# Exploring a nanobody against the nitrite reductase small subunit

The target is the nitrite reductase (NADH) small subunit: MTSRTATAFGTRAVASVQLRLEEGWFTLCPAERLLPGRGVAALLPDGRQVALFRDRTGRLYAVDNRDPFSGAAVLSRGLLGHASGRPFVASPLLKQRFDLESGHCLDDDTVILTSYDVRVR

The starting nanobody, numbered sequentially rather than by an antibody scheme: EVQLVESGGGLVQAGGSLRLSCAASGFTVSDYQMGWYRQAPGKQRVVVASINKYRSTYYPDSVKGRFTISRDNAKNTVYLQMNSLKPEDTAVYYCAKFDPILHRAEHWGQGTQVTVSS

The two are predicted to dock like this:
């Protein structure tokens, strides 16, 4: 579809996932790409990757996609869970758990991922 | 050279308040994840507050609702407002700067003593 841009199919009431950056809200992807329980990796303007998640209640989370223990950009493929009412993602490689709201590592107090305000608009 | 200088500690009675300051030099605090940690005698250093460049914050349950981290970009300073202090809050409090690539606390201040008497 080379000439197709924002068609009636693609532009009608399509909600998008946005992150709050210094310049304001930055659009990442259509909200329909973000299924409950599944992470999506997305690129920021400066080349960093973020991991996006949506839980079963529709709440959205965004943290850095790079696992600081392995160096690999894999957190979007991690397993979601809860600890003491706090949502987390567990690294698929080394199993460290990161609080999805703050980026805080539940298994090492000295490690905190960048977390982002995120919304659907 | 990165430097972090904590101040504002002291002796306070239970139920009181203190405001800690972390004056930073060698970098711009608003560009980094920053944290406050504390270490009681014989215990490990633990996080009590953090704030990222987008102002997202974290507090453990033991201090949530009582402690507030903030920063003043014009003064290049991070604060910890501590209210409703308890004897178990007695510790040396440290400011930390995080490495943005490793996501790890890499620079620490010298610490400031907070003592809460009953």
């Amino acid at each position: 579809m080379t000439s197709r841009t924002a068609t009636a199919f693609g532009t009608r009431a399509v909600a998008s996932v946005q992150l709050r950056l210094e310049e304001g809200w930055f659009t990442l992807c259509p909200a329909e790409r973000l299924l409950p329980g599944r992470g999506v990796a997305a690129l920021l303007p400066d080349g960093r990757q973020v991991a996006l998640f949506r839980d079963r209640t529709g709440r959205l989370y965004a943290v850095d996609n790079r696992d600081p223990f392995s160096g690999a950009a894999v957190l979007s493929r991690g397993l979601l869970g809860h600890a003491s009412g706090r949502p987390f993602v567990a690294s698929p490689l080394l199993k460290q758990r990161f609080d999805l709201e703050s980026g805080h590592c539940l298994d090492d107090d000295t490690v905190i991922l960048t977390s982002y305000d995120v919304r659907v608009r | 050279e990165v430097q972090l200088v904590e101040s504002g500690g002291g002796l306070v009675q239970a139920g009181g308040s203190l405001r800690l300051s972390c004056a930073a030099s060698g970098f711009t605090v608003s560009d980094y994840q920053m944290g406050w940690y504390r270490q009681a005698p014989g215990k490990q250093r633990v996080v009590v507050a953090s704030i990222n460049k987008y102002r997202s914050t974290y507090y453990p349950d033991s201090v949530k609702g009582r402690f507030t981290i903030s920063r003043d970009n014009a003064k290049n300073t991070v604060y910890l407002q501590m209210n409703s202090l308890k004897p178990e809050d007695t510790a040396v409090y440290y400011c930390a700067k995080f490495d943005p690539i490793l996501h790890r606390a890499e620079h620490w201040g010298q610490g400031t003593q907070v003592t809460v008497s009953s």

All structures and changes in binding described here are predictions, not measurements.

## 1. What does Y59D do in CDR2?

The modelled interaction stays about the same. Both residues hydrogen-bond to target R86 through their backbone, which probably makes the side chain unimportant. The starting design remains the incumbent, the design to beat.

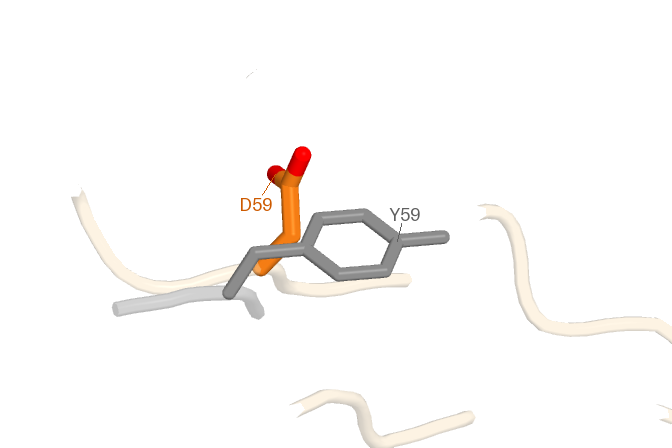
Y59D, with the old side chain gray and the new one orange; target residues, otherwise blue, are too distant to appear. Only one of the repeated predictions is pictured each time, with dashes for its possible hydrogen bonds; some don't hold up in repeat predictions, and the text doesn't count them.

## 2. How does R104Y fare in CDR3?

It is computed to be highly unfavorable and is dropped. Arginine forms a salt bridge with target D108, hydrogen-bonds to T110 and lies against T110 and V111. Uncharged tyrosine keeps only the V111 contact, suggesting that the polar interactions matter.

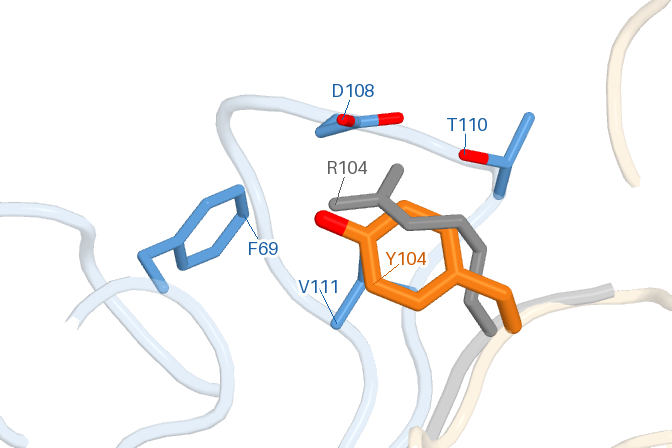
R104Y beside target F69, D108, T110 and V111.

## 3. What happens when L102D adds a charge to CDR3?

Predicted affinity hardly moves, so leucine stays. It only grazes target R66 and P68, and aspartate grazes P68 alone, forming no salt bridge. Nearby, binder H103 gains contact with target I112, while binder R104 loses its hydrogen bond to target T110.

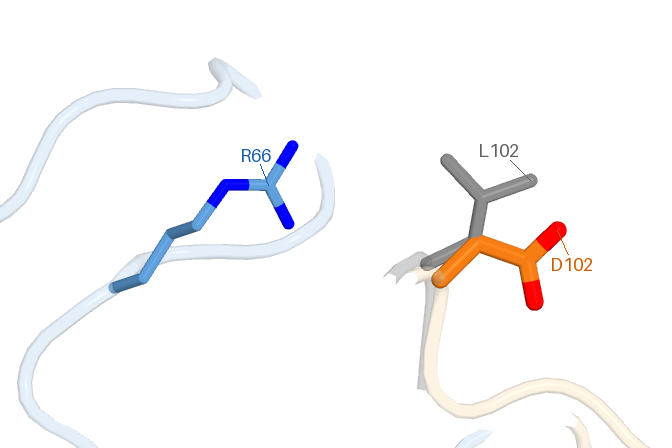
L102D near target R66.

## 4. What is the effect of A105H in CDR3?

This substitution is expected to reduce affinity sharply and is discarded. Alanine makes a backbone-to-backbone hydrogen bond with target T110. Histidine may be too bulky for that close approach, but its placement is too uncertain to interpret.

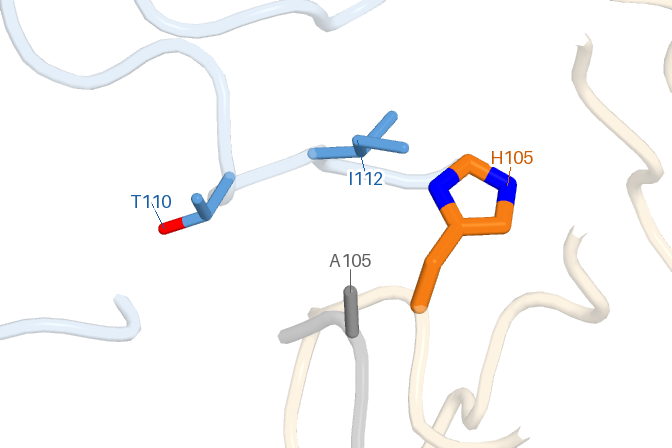
A105H with target T110 and I112.

## 5. How does CDR2 respond to S50D?

The modelled interaction gets weaker, and the incumbent stands. Serine merely brushes target I112, whereas aspartate rests against it and hydrogen-bonds to target H104. The cost of putting a charge beside a hydrophobic side chain may outweigh those added contacts.

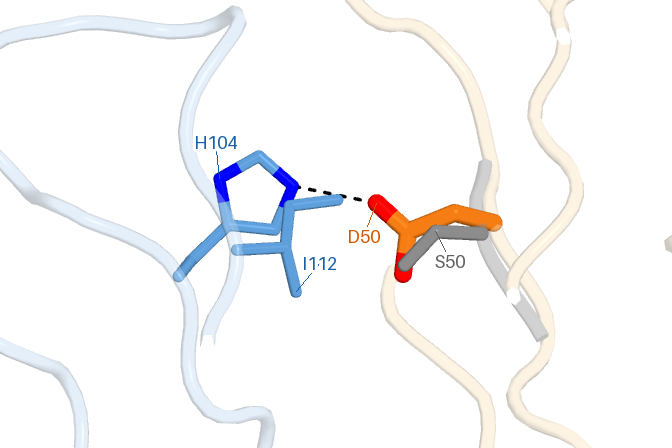
S50D alongside target H104 and I112.

## 6. What comes of Q33F in CDR1?

Predicted binding is much weaker, so glutamine stays. Both residues contact target I112, but their neighbors shift. Binder N52 loses its hydrogen bond to the target S115 backbone, and binder Y54 trades target T114 and Y116 for R20. Despite some gains elsewhere, the rigid ring appears to unsettle CDR2.

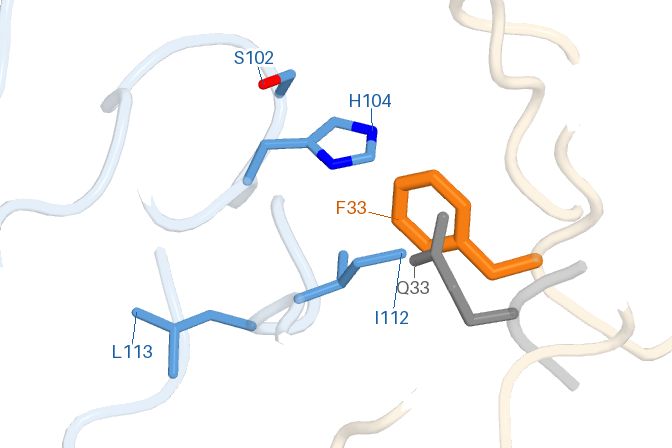
Q33F among target S102, H104, I112 and L113.

## 7. What does L102F change in CDR3?

The modelled interaction gets stronger, and L102F joins the incumbent. Like leucine, phenylalanine only skims target R66 and P68, though it also just reaches V111.

The benefit may be indirect. Binder Q33 gains a hydrogen bond to the target I112 backbone and binder Y37 meets target T110, although binder H103 loses contact with target P68.

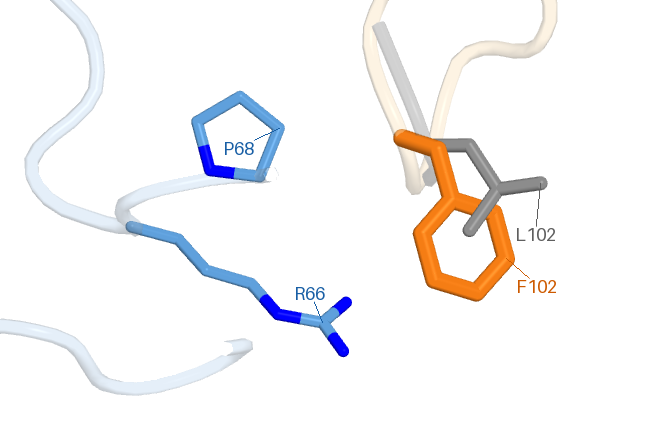
L102F next to target R66 and P68.

## 8. How does Y54H in CDR2 compare?

A large drop in affinity is predicted, so tyrosine is retained. It nestles against target L21, E22, T114 and Y116 and hydrogen-bonds to R48. Histidine keeps only L21 and Y116, probably because its smaller ring cannot span the patch.

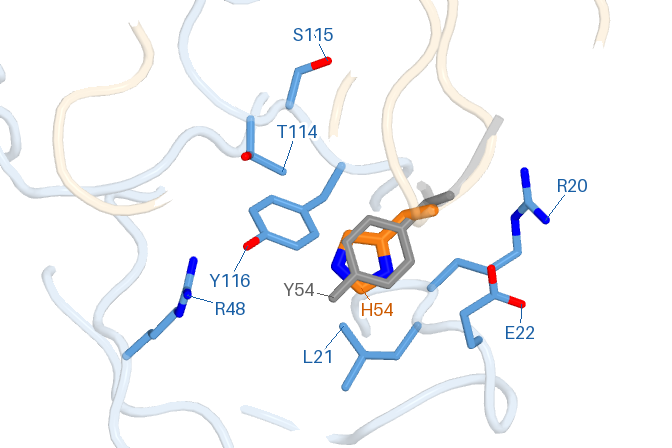
Y54H amid target L21, E22, R48, T114 and Y116.

## 9. What follows from S56R in CDR2?

It is expected to enhance affinity, making L102F+S56R the incumbent. Serine scarcely reaches target S115 and D117. Arginine stretches along target S115, Y116 and D117, hydrogen-bonds to S115 and the E101 backbone, and forms a salt bridge with D117. Fuller coverage of this strand may help, though this round cannot separate packing from charge.

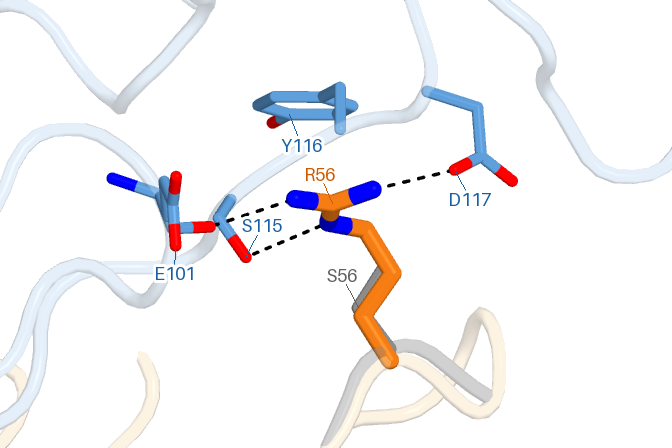
S56R with target E101, S115, Y116 and D117.

## 10. What about Y58R, further along CDR2?

The modelled interaction gets much weaker, and the substitution is rejected. Tyrosine lies against target S102 and H104 and hydrogen-bonds to the latter. Arginine keeps target S102 but leaves H104 for E101, bonding to its backbone. Binder Y37 also loses target D109. An aromatic ring seems better suited to the target's histidine.

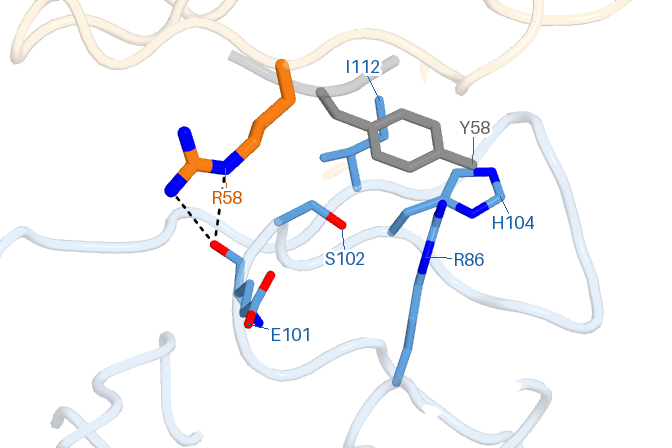
Y58R among target R86, E101, S102, H104 and I112.

## 11. Does I101L in CDR3 make a difference?

It is computed to be roughly neutral and is not adopted. Leucine settles against target R66, which isoleucine only brushes, and binder K53 gains a salt bridge with target E22. These additions apparently contribute little overall.

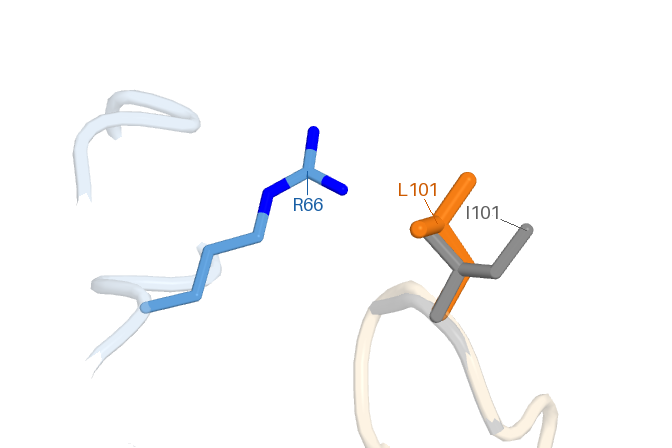
I101L beside target R66.

## 12. Where does S50M in CDR2 lead?

Expected affinity is essentially unchanged, so serine stays. Methionine makes fuller contact with target I112, but binder Q33 stops packing against that residue. One contact may simply replace the other.

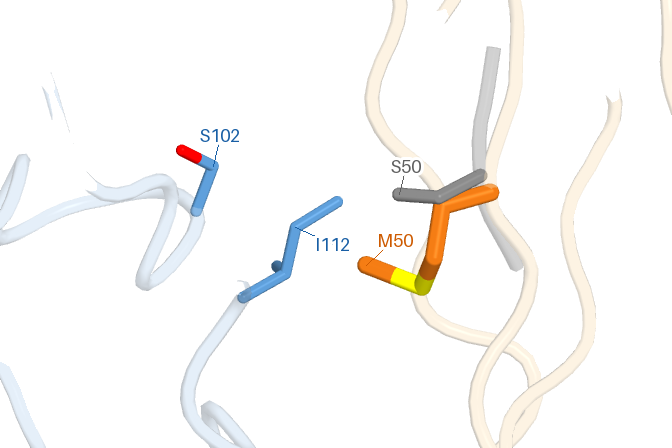
S50M near target S102 and I112.

## 13. How does R56V play out in CDR2?

The modelled interaction holds about steady, and the incumbent keeps arginine. Valine still lies against target S115 and Y116 but lacks arginine's hydrogen bonds and its salt bridge to D117. That bridge thus looks dispensable, although a new one between binder K53 and target E22 may compensate.

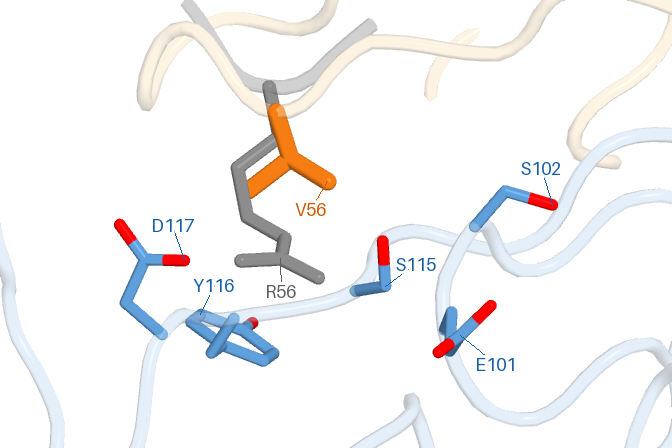
R56V alongside target E101, S102, S115, Y116 and D117.

## 14. What does N52H mean for CDR2?

The computed effect is strongly unfavorable, so asparagine remains. Its compact amide hydrogen-bonds to the backbone of target S115, a residue that histidine hardly contacts. Binder Y58 also loses its bond to target H104, while binder R56 gains one to the target Y116 backbone. The ring probably cannot reproduce the amide's geometry.

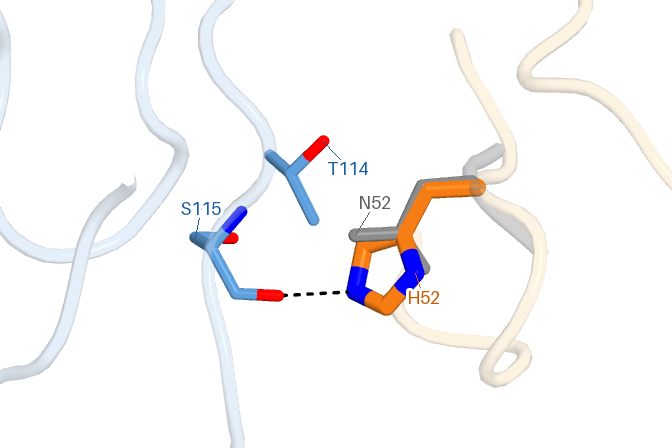
N52H next to target T114 and S115.

## 15. How does R56H in CDR2 turn out?

It is expected to reduce affinity and is set aside. Histidine preserves the packing along target S115, Y116 and D117 and hydrogen-bonds to S115 and D117, but loses the salt bridge and the bond to target E101. Valine loses those too without a predicted penalty, so these contacts leave the result unexplained.

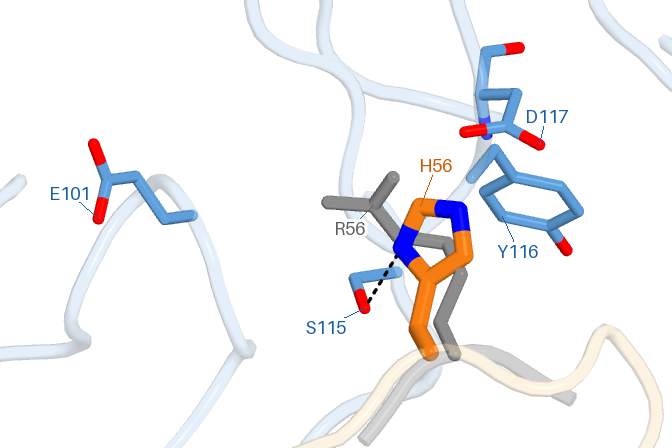
R56H with target E101, S115, Y116 and D117.

## 16. What happens with N52L in CDR2?

The modelled interaction weakens greatly, leaving the incumbent in place. Leucine's side chain cannot hydrogen-bond to the target S115 backbone and contacts target S102 instead. Binder Q33 also loses its hold on target I112, and binder Y54 its bond to target R48. Together with N52H, this suggests that asparagine helps seat the surrounding interface.

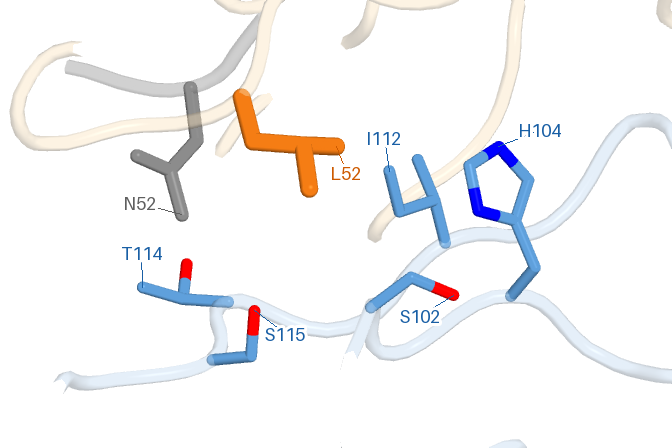
N52L amid target S102, H104, I112, T114 and S115.

## 17. What results from Y54N in CDR2?

Predicted affinity falls steeply, and tyrosine stays. Asparagine gives up the packing with target L21, T114 and Y116 and the hydrogen bond to R48, only grazing S115 and D117. Binder Q33 and Y58 lose hydrogen bonds too. As with histidine, a shorter side chain seems unable to fill this site.

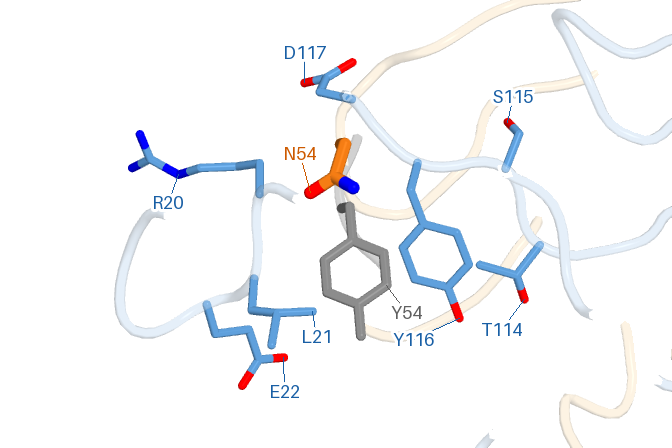
Y54N among target L21, T114, S115, Y116 and D117.

## 18. How does CDR3 take R104P?

The substitution is computed to be very unfavorable and is not kept. Proline loses the salt bridge to target D108 and the hydrogen bond to T110, and only skims T110 and V111. Binder H103 also loses its bond to the target T114 backbone. Proline may distort the loop, but the similar outcome with tyrosine points to arginine's missing polar contacts.

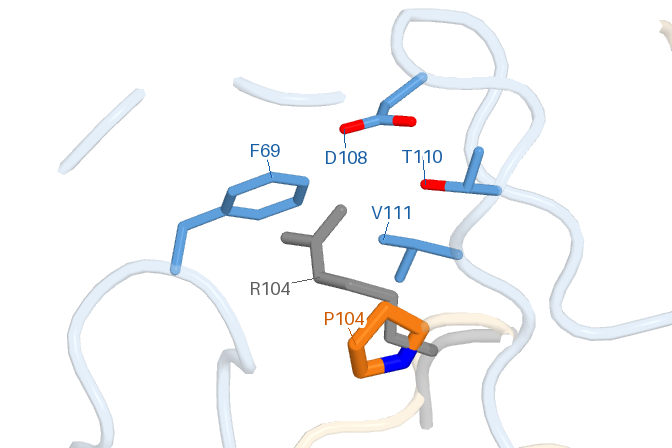
R104P beside target F69, D108, T110 and V111.

## Which design emerges?

The best design is L102F+S56R, whose modelled interaction is much stronger than the starting nanobody's and whose interface is predicted with confidence.

Its sequence is: EVQLVESGGGLVQAGGSLRLSCAASGFTVSDYQMGWYRQAPGKQRVVVASINKYRRTYYPDSVKGRFTISRDNAKNTVYLQMNSLKPEDTAVYYCAKFDPIFHRAEHWGQGTQVTVSS

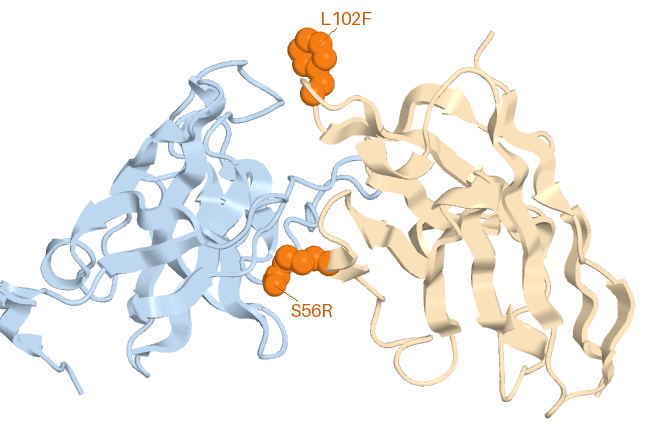
The final complex, with the target pale blue, the binder pale orange and the L102F+S56R side chains as orange spheres.

## What does this target want from a binder?

The predictions favor a binder that grips the target from D108 to D117. In CDR3, they favor arginine at 104 for target D108 and T110, and a small residue at 105, where the backbones pair. Phenylalanine at binder position 102 helps, perhaps indirectly. Binder H103 and framework Y37 also form hydrogen bonds with this stretch, but neither is varied.

In CDR2, the predictions favor asparagine at 52 for the target backbone, and tyrosines at 54 and 58 that combine broad packing with hydrogen bonds. Arginine and valine do comparably well at 56.

They argue against replacing binder N52, Y54, Y58 or R104, and against phenylalanine at 33, aspartate at 50 and histidine at 56 or 105. Extra contacts alone do not ensure higher predicted affinity, so each substitution is best judged together with what its neighbors gain or lose.